# Design review: a minibinder against an actinomycete Fe-S oxidoreductase

The binder covers a largely hydrophobic surface on its target, an Fe-S oxidoreductase from Actinomycetes. On one side, a target helix displays proline, valine, tryptophan, isoleucine and leucine. On the other, a helix bearing a tyrosine lies near a glycine-rich loop and an adjoining strand.

Target sequence: MSDERPLFSALRAAARSSWQSTVVTALALLYARMLGAKPRFEGRTRLFIASGMRGGFARAGTTVGGVFLTGKDPSARLIRHESVHADQWARYGFTFPVRYWIEELRNPRGKNRFEIEAGLEDGGYVG

Starting binder, 85 residues long: DEYELTEYEYQALEREFDEYDEYEYERASPISRLLYRLARRVFRLALRLYRRARREPPGSPRARRLYAAAWIVLQVAVILKMLAA

The two are predicted to dock like this:
């Protein structure tokens, strides 16, 4: 269920009140709108869902800050999974991309600790 | 608390950008191709800053600033690569 709260309140919620993730979230929303998405705020998970994008995301979608960038409307399970990535963005801020990449290099796919924390089954990993 | 990459990890990143270039580029949309080209350019800047830092006296203020700049620029490169699909 979408939440109609004011934009600034939704931004801070999606960024988990992290100033670095707030910046990233705002930029990701702009990016998503430029690529055809109409972002909605999902209040339970505190995540913007930017579905309908014409491209610019990997696989089933990519979470950048507090925004899940995707082509088709995601399942509730996938939204839960990606909301943990928003938590991770807030925790690590600007440094999260490289932290995720190094972890993926060392422990790929279902062995990546960030993916394990987000829930392997919810993320579509076989396990 | 600052995360620091080794030379080995920079080399692994360089190989990842090279592998993606040949296989993924041919199948990518125009937007993904643009993001990939930009990611490569940004990564090369991060690598230049890192290598410049390596030529400075160890522990110098300039070396520390260059390593920090490389780290920040690398974040941008990695996110662009993640978006390129």
């Amino acid at each position: 269920m979408s939440d109609e709260r004011p934009l600034f309140s939704a931004l801070r919620a999606a960024a988990r009140s992290s100033w670095q993730s707030t910046v990233v979230t705002a930029l990701a929303l702009l990016y998503a709108r430029m690529l055809g998405a109409k972002p909605r705020f999902e209040g339970r998970t505190r995540l913007f869902i930017a579905s309908g994008m014409r491209g610019g995301f990997a696989r089933a979608g990519t979470t950048v800050g507090g925004v899940f960038l995707t082509g088709k409307d995601p399942s509730a399970r996938l939204i839960r999974h990606e909301s943990v990535h928003a938590d991770q963005w807030a925790r690590y801020g600007f440094t999260f991309p490289v932290r995720y990449w190094i972890e993926e290099l060392r422990n790929p796919r279902g062995k990546n600790r960030f993916e394990i924390e987000a829930g392997l089954e919810d993320g579509g990993y076989v396990g | 608390d600052e995360y620091e990459l080794t030379e080995y990890e920079y080399q692994a990143l360089e190989r990842e950008f090279d592998e993606y270039d040949e296989y993924e580029y041919e199948r990518a949309s125009p937007i993904s191709r643009l993001l990939y080209r930009l990611a490569r350019r940004v990564f090369r800047l991060a690598l230049r800053l890192y290598r410049r830092a390596r030529r400075e006296p160890p522990g110098s203020p300039r070396a520390r600033r260059l390593y920090a700049a490389a780290w920040i620029v690398l974040q941008v490169a990695v996110i662009l690569k993640m978006l390129a699909a």

Every structure and every effect on binding described here is computed, and none has been measured.

At the start, the binder's first helix lies against target W101, I102 and L105, and its second helix reaches target L35. The third runs across target V98 and P97 and ends near target Y31. Each candidate is made from the working design, the highest-ranked sequence at that point, and is compared with it.

## Candidate 1: L35A

L35A ranks worse and is dropped. Binder L35, in the second helix, only grazes target Y31 and G56, yet the alanine version cannot be placed reliably on the target. Such light contact hardly explains the loss, so the leucine may also support the binder's own fold.

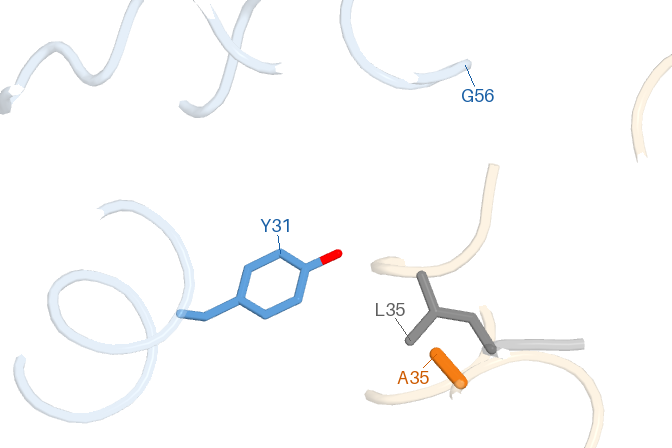
L35A beside target Y31 and G56, with the old side chain in gray, the new one in orange and target residues in blue. Each close-up shows one of several predicted models, with close polar atoms joined by dashes; the description keeps to bonds found in a majority of the models.

## Candidate 2: E9F

E9F is predicted to boost binding and enters the working design. In the first helix, binder E9 lies against target I102 and forms a salt bridge with R106. Phenylalanine rests on target L105 instead, and the pose shifts. A nonpolar ring apparently suits this greasy helix face better than a charge does.

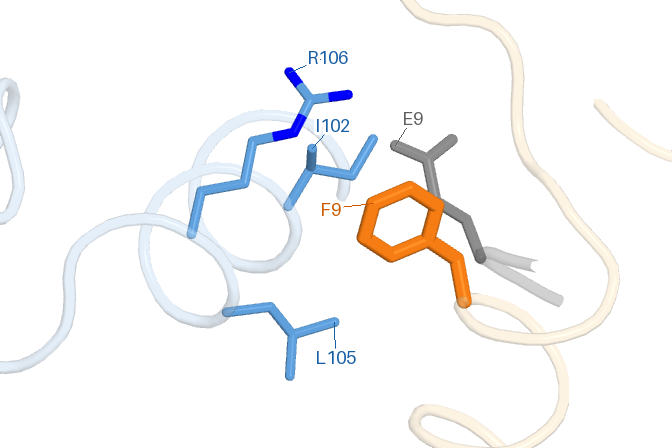
E9F with target I102, L105 and R106.

## Candidate 3: A12F/V78H

A12F/V78H ranks far worse and is discarded. Binder A12 sits against target W101 and L105, while V78, in the third helix, covers target P97 and V98. The edited binder has no dependable pose. Phenylalanine could crowd the first site, or polar histidine could be a poor match for the second, but the effects cannot be separated.

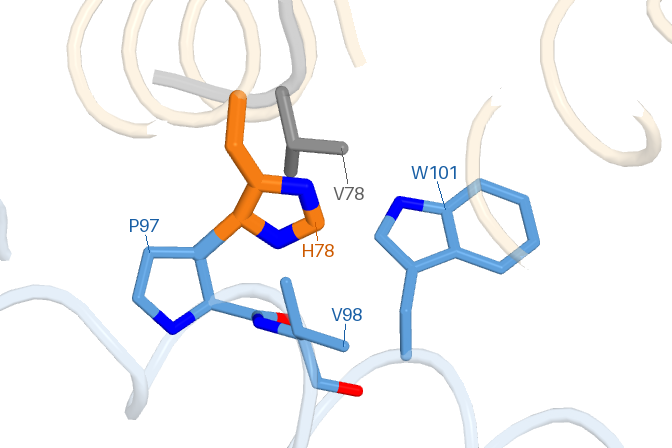
V78H with target P97, V98 and W101.

## Candidate 4: S32Q/V78M

With S32Q/V78M the design ranks better, and both edits are kept. In the second helix, binder S32 hydrogen-bonds to target Y31, whereas glutamine reaches the backbone of target G56 and F57. Binder M78 retains valine's contacts with target P97 and V98 and adds W101, through both packing and a backbone hydrogen bond. Binder Y8 also meets target L105. The longer reach of either new side chain could account for the gain.

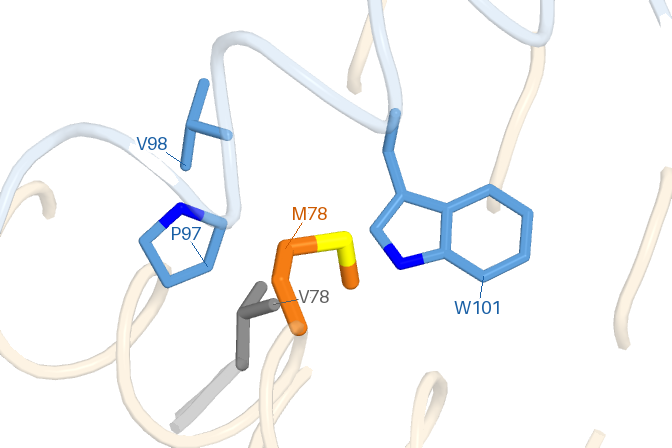
V78M with target P97, V98 and W101.

## Candidate 5: F9E/M78S

F9E/M78S is predicted to diminish binding sharply, so the working design stands. Binder F9 by now lies across target V98, W101 and I102, and glutamate trades all of this for the salt bridge to R106. Binder S78 still touches target P97, V98 and W101 but lacks the backbone hydrogen bond. Both edits remove nonpolar surface, which the salt bridge seems unable to replace.

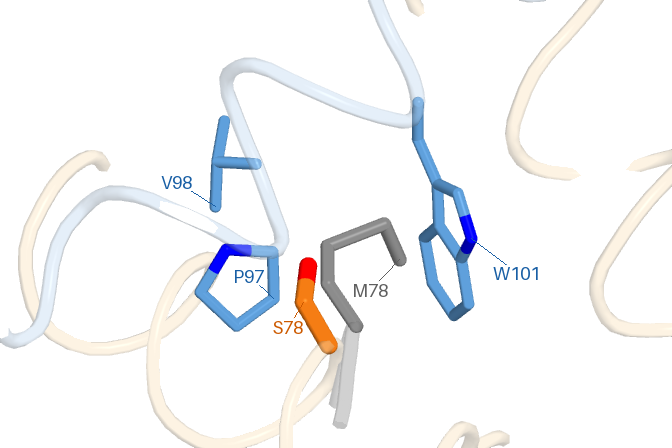
M78S with target P97, V98 and W101.

## Candidate 6: L13M

L13M ranks better and is carried forward. In the working design, binder L13 of the first helix has no lasting contact with the target, while methionine reaches target W101 and L105. Its flexible, unbranched chain probably fits around the tryptophan more easily. Binder F9 also takes over from Y8 at target L105, and binder M82 picks up target F96.

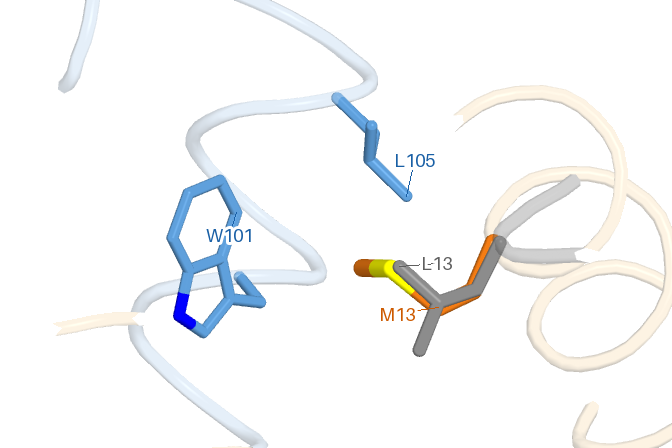
L13M with target W101 and L105.

## Candidate 7: Y3F

Y3F leaves the ranking about the same and is not adopted. Neither ring at this position in the binder's N-terminal loop engages the target consistently, which may be why removing the hydroxyl matters so little.

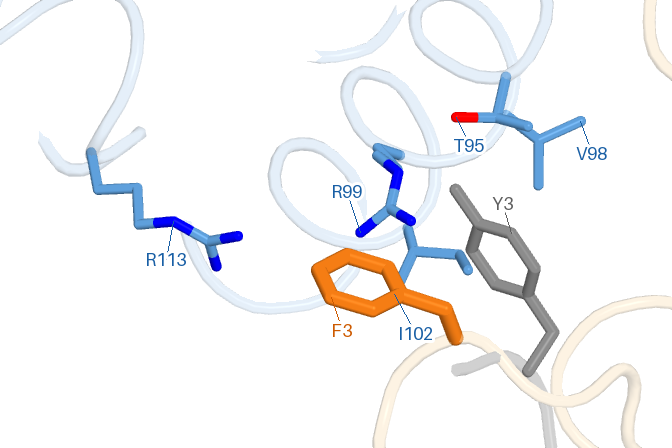
Y3F with target T95, V98, R99, I102 and R113.

## Candidate 8: L35H

L35H ranks far worse, and leucine stays. Binder L35 now rests against target G56, whereas histidine hydrogen-bonds to target Y31. Meanwhile binder I31 leaves target G56, and binder Q32 loses its bonds to the backbone of target G56 and F57. The new polar contact appears to come at the expense of the second helix's hold on the loop. As with alanine, the result suggests a need for aliphatic bulk here.

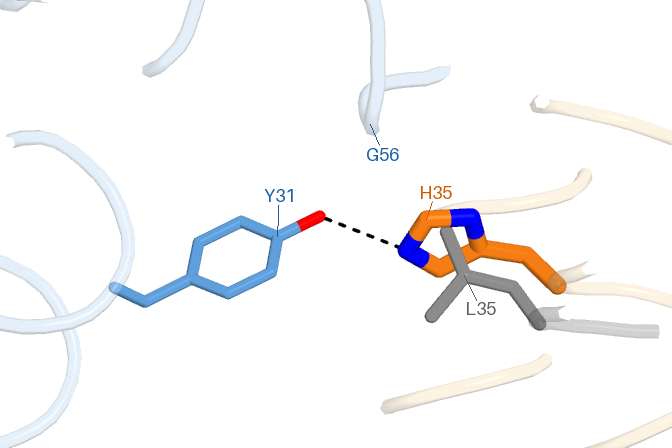
L35H with target Y31 and G56.

## Candidate 9: Y3M/K81Y/L83F

Predicted binding diminishes greatly with Y3M/K81Y/L83F, which is set aside. Binder M3, like Y3, has no regular partner, and Y81 only brushes the target W101 that K81 lies along. Binder L83 contacts target Y31 and T62 and shares a backbone hydrogen bond with A58. Phenylalanine instead sits among target L27, A28, Y31 and V64. The pose shifts, and binder I31 leaves target G55 and G56. The added rings may displace the binder, though no edit is tested alone.

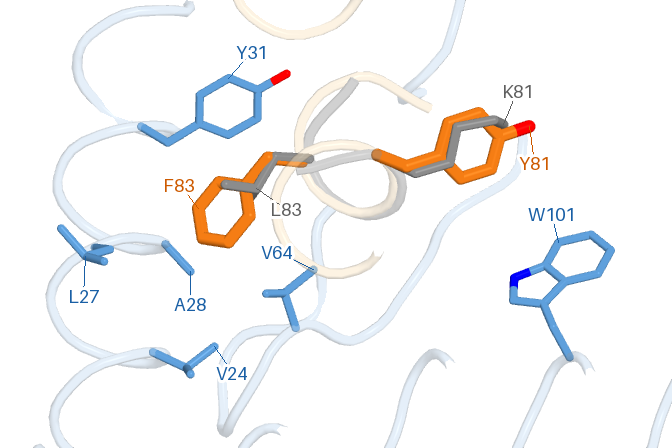
L83F and K81Y, with the old binder laid onto the new pose, near target L27, A28, Y31, V64 and W101.

## Candidate 10: Y8D/M13L/M78V

Y8D/M13L/M78V ranks far worse and is rejected. Binder Y8 has no stable contact to lose, but M13 and M78 both touch target W101. The candidate finds no trustworthy placement, so its new contacts are unknown. Replacing both methionines with shorter, branched side chains plausibly loosens the fit around that tryptophan.

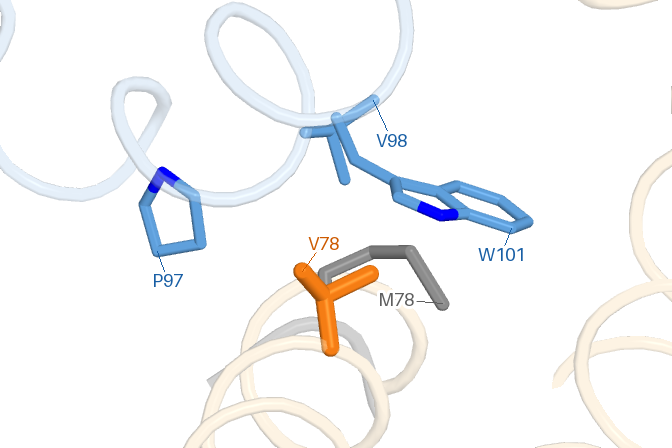
M78V with target P97, V98 and W101.

## Candidate 11: Q32S/I79N/A84V

Together, Q32S/I79N/A84V are predicted to boost binding, and all three join the working design. Binder S32 gives up glutamine's bonds to the loop backbone, bonds again to target Y31 and touches F57. Binder N79 keeps isoleucine's contacts with target W89 and P97 and adds a hydrogen bond to the F94 backbone. Binder V84 meets target Y31 and F57, where alanine only skims A58. The pose shifts, bringing binder E16 onto target W101. The amide's hydrogen bond and valine's extra surface are both plausible contributors.

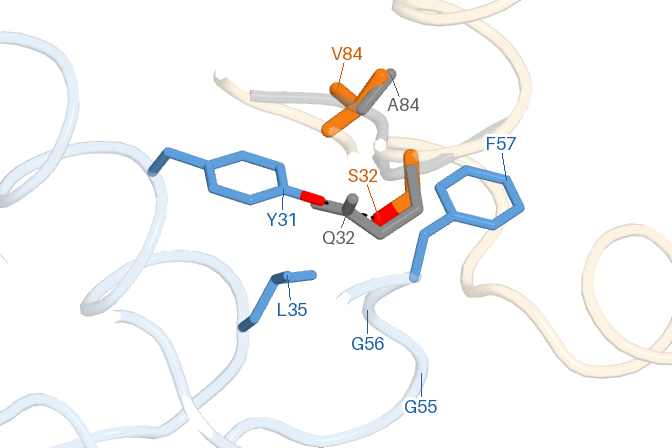
Q32S and A84V, with the old binder laid onto the new pose, near target Y31, L35, G55, G56 and F57.

## Candidate 12: Y20I

Y20I makes little difference to predicted binding and is left out. Binder Y20, in a loop, has no persistent partner, while isoleucine touches target F57, and binder S32 gains a bond to the target G55 backbone. Added contacts along this loop do not necessarily improve the rank.

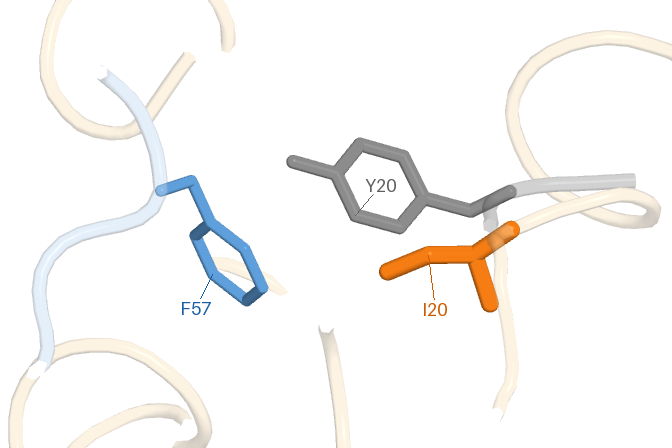
Y20I with target F57.

## Candidate 13: Y8D/E22P/R33V

Y8D/E22P/R33V ranks better and becomes the working design. None of the new side chains holds a target contact, and of the old ones only R33 comes close, at target F57. Elsewhere, binder I31 gains target L35, M78 gains P97 and L83 gains V64, while binder A28 and S29 let go of the glycine-rich loop. Direct contacts do not explain the gain. An indirect effect is possible, such as proline stiffening the binder loop at position 22.

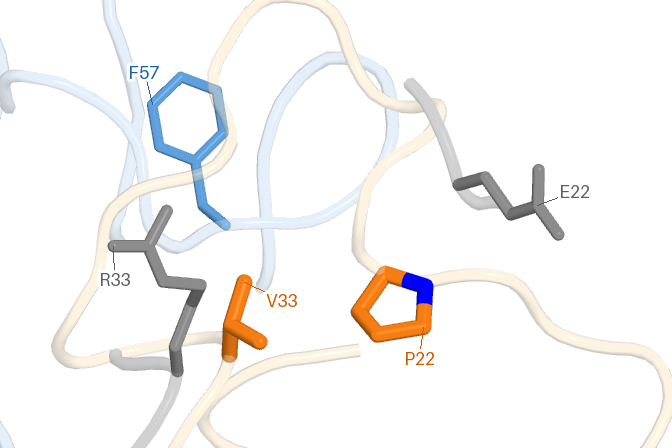
R33V and E22P with target F57.

## Candidate 14: A12V/M13V/N79I

A12V/M13V/N79I is expected to diminish binding severely and is not kept. Binder V12 touches target L105 just as alanine does, but V13 loses methionine's contact with target W101. Binder I79 lies against target W89 and P97 and cannot make asparagine's hydrogen bond to the F94 backbone. Either loss could matter, and valine's low helix propensity may also unsettle the first helix.

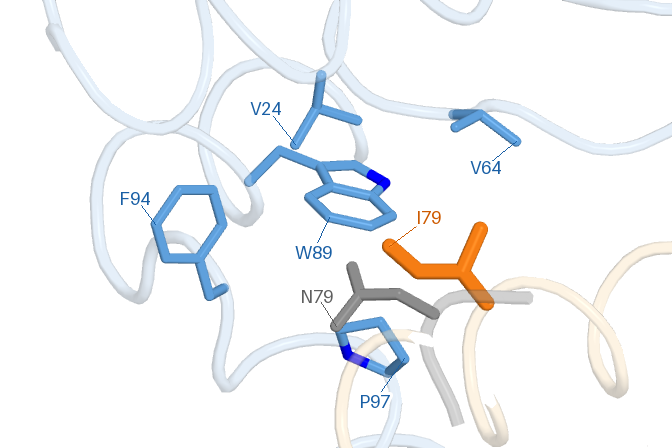
N79I with target V24, V64, W89, F94 and P97.

## Candidate 15: S32T/Q75N/L83Y

S32T/Q75N/L83Y ranks roughly level with the working design, which is retained. Binder T32 stays on target G56 and adds a hydrogen bond to its backbone, while N75 keeps target T95 and adds V98. Binder Y83 preserves leucine's contacts with target A28, Y31 and V64, reaches L69, and bonds to the backbones of A28 and A58. Binder V84, however, loses target Y31. A ring thus seems tolerable at position 83 in this combination, without net benefit.

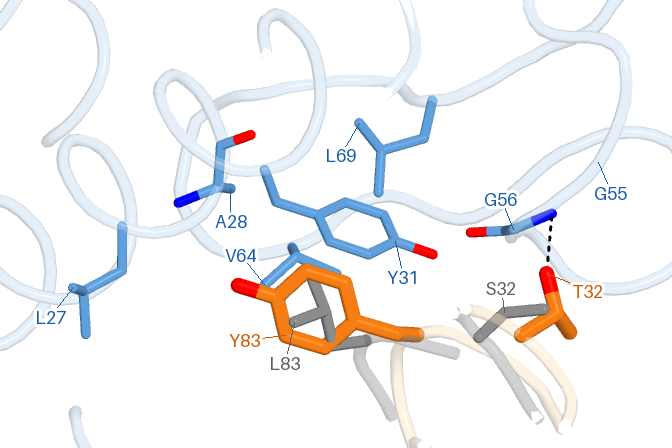
L83Y and S32T with target A28, Y31, G56, V64 and L69.

## Candidate 16: M13N/M78V/A85M

With M13N/M78V/A85M the design ranks far worse, and the edits are dropped. Short, polar N13 loses methionine's contact with target W101, and binder E16 leaves that ring too. Binder V78 still meets target P97, V98 and W101, while terminal M85 remains as marginal as alanine, near target A58 and R59. Thinner coverage of the tryptophan is a likely cause, though not an isolated one.

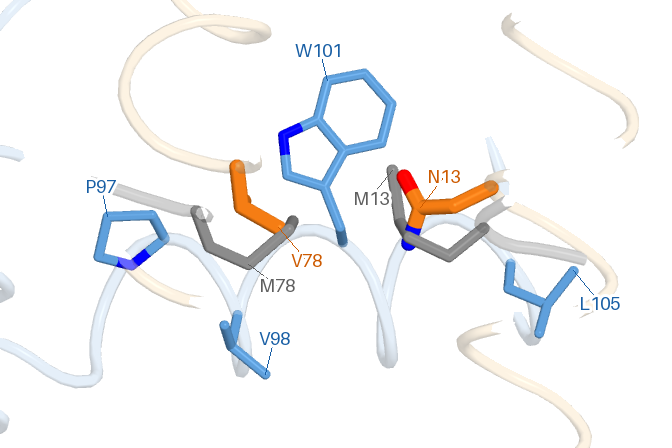
M78V and M13N with target P97, V98, W101 and L105.

## Candidate 17: Q75E

Predicted binding is essentially unchanged by Q75E, so glutamine remains. This third-helix side chain moves from target T95 to F94, and binder I31 loses target L35. The site may be exposed enough to accommodate a charge.

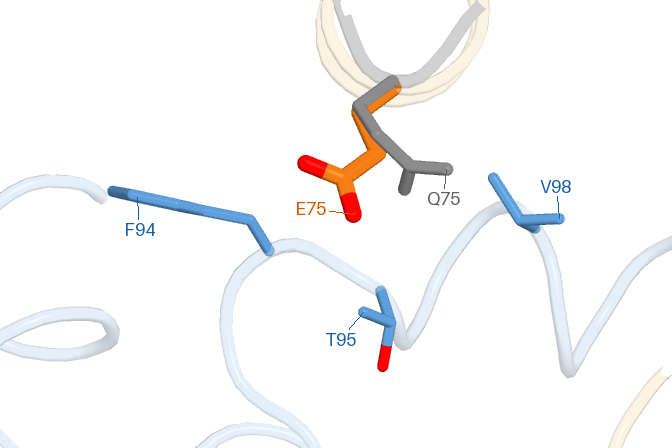
Q75E with target F94, T95 and V98.

## Candidate 18: M13Y/S32A

M13Y/S32A ranks worse and goes no further. Binder Y13 keeps the contact with target W101, and A32 touches target Y31 where serine touches G56. In the third helix, binder L74 and Q75 lose target V98 and T95, respectively. The rigid ring or the missing serine hydroxyl may change how the helices sit, so merely reaching W101 appears insufficient.

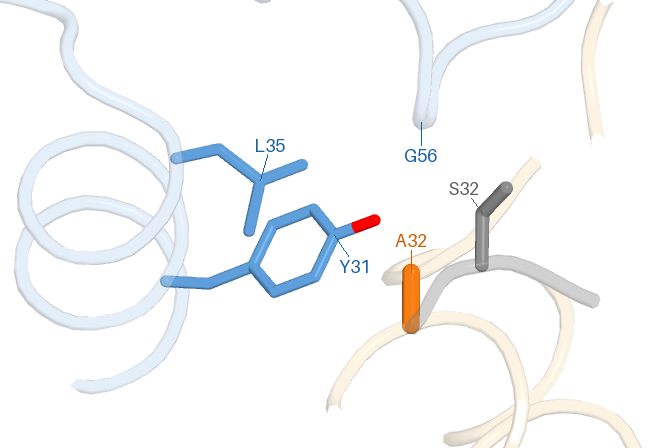
S32A with target Y31, L35 and G56.

## Candidate 19: N79E/L83E

N79E/L83E is predicted to diminish binding greatly and is discarded. No reliable pose emerges. Glutamate cannot donate the hydrogen bond that binder N79 probably offers the target F94 backbone, and at position 83 it puts a charge where leucine nestles among target A28, Y31 and V64. The cost of burying carboxylates is a reasonable explanation.

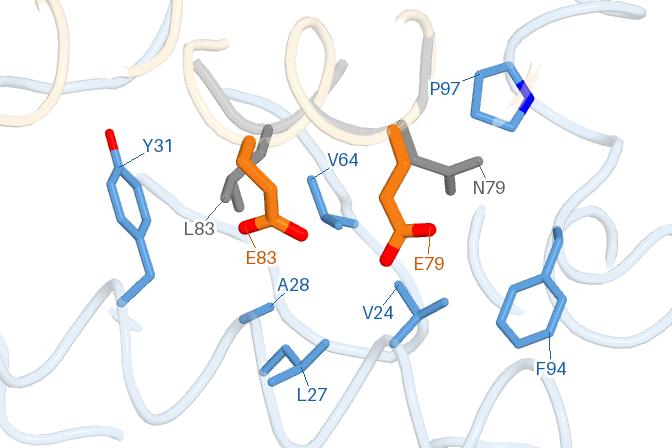
N79E and L83E, with the variant laid onto the earlier design's pose, near target A28, Y31, V64, F94 and P97.

## The resulting design: Y8D/E9F/L13M/E22P/R33V/V78M/I79N/A84V

Candidate 13 is the best overall. It ranks far better than the starting binder, and its interface is predicted with confidence. Position 32 has returned to its original serine.

Final sequence: DEYELTEDFYQAMEREFDEYDPYEYERASPISVLLYRLARRVFRLALRLYRRARREPPGSPRARRLYAAAWIVLQVAMNLKMLVA

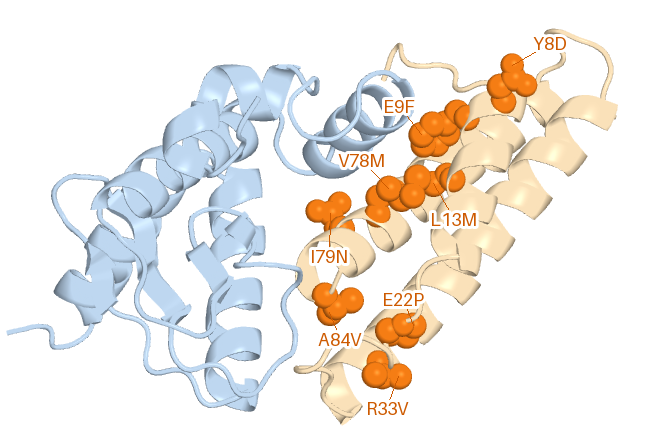
The whole final complex, with the target in pale blue, the binder in pale orange and side chains that differ from the start as orange spheres.

## What this target wants from a binder

The predictions favor nonpolar coverage of the target helix bearing P97, V98, W101, I102 and L105. Phenylalanine at binder position 9 and methionine at 13 have the clearest support, since each helps as a single edit. Methionine at 78 and a small alanine at 12 also appear preferred, although that evidence comes only from combined edits.

Around target Y31, the predictions favor leucine at binder position 35, where both alanine and histidine rank lower. Position 83 suits a large uncharged side chain against target A28, Y31 and V64, with leucine sufficient. Binder N79, bonded to the target F94 backbone, and V84, against target Y31, are worth keeping, though their contributions are unresolved. Binder positions 3, 20 and 75 tolerate the single edits tried.

The predictions argue against trading hydrophobic contact at position 9 for a salt bridge, shortening the methionines around target W101, or placing acids at 79 and 83 together. They favor preserving the nonpolar fit on both sides of the site over adding hydrogen bonds or peripheral contacts at its expense.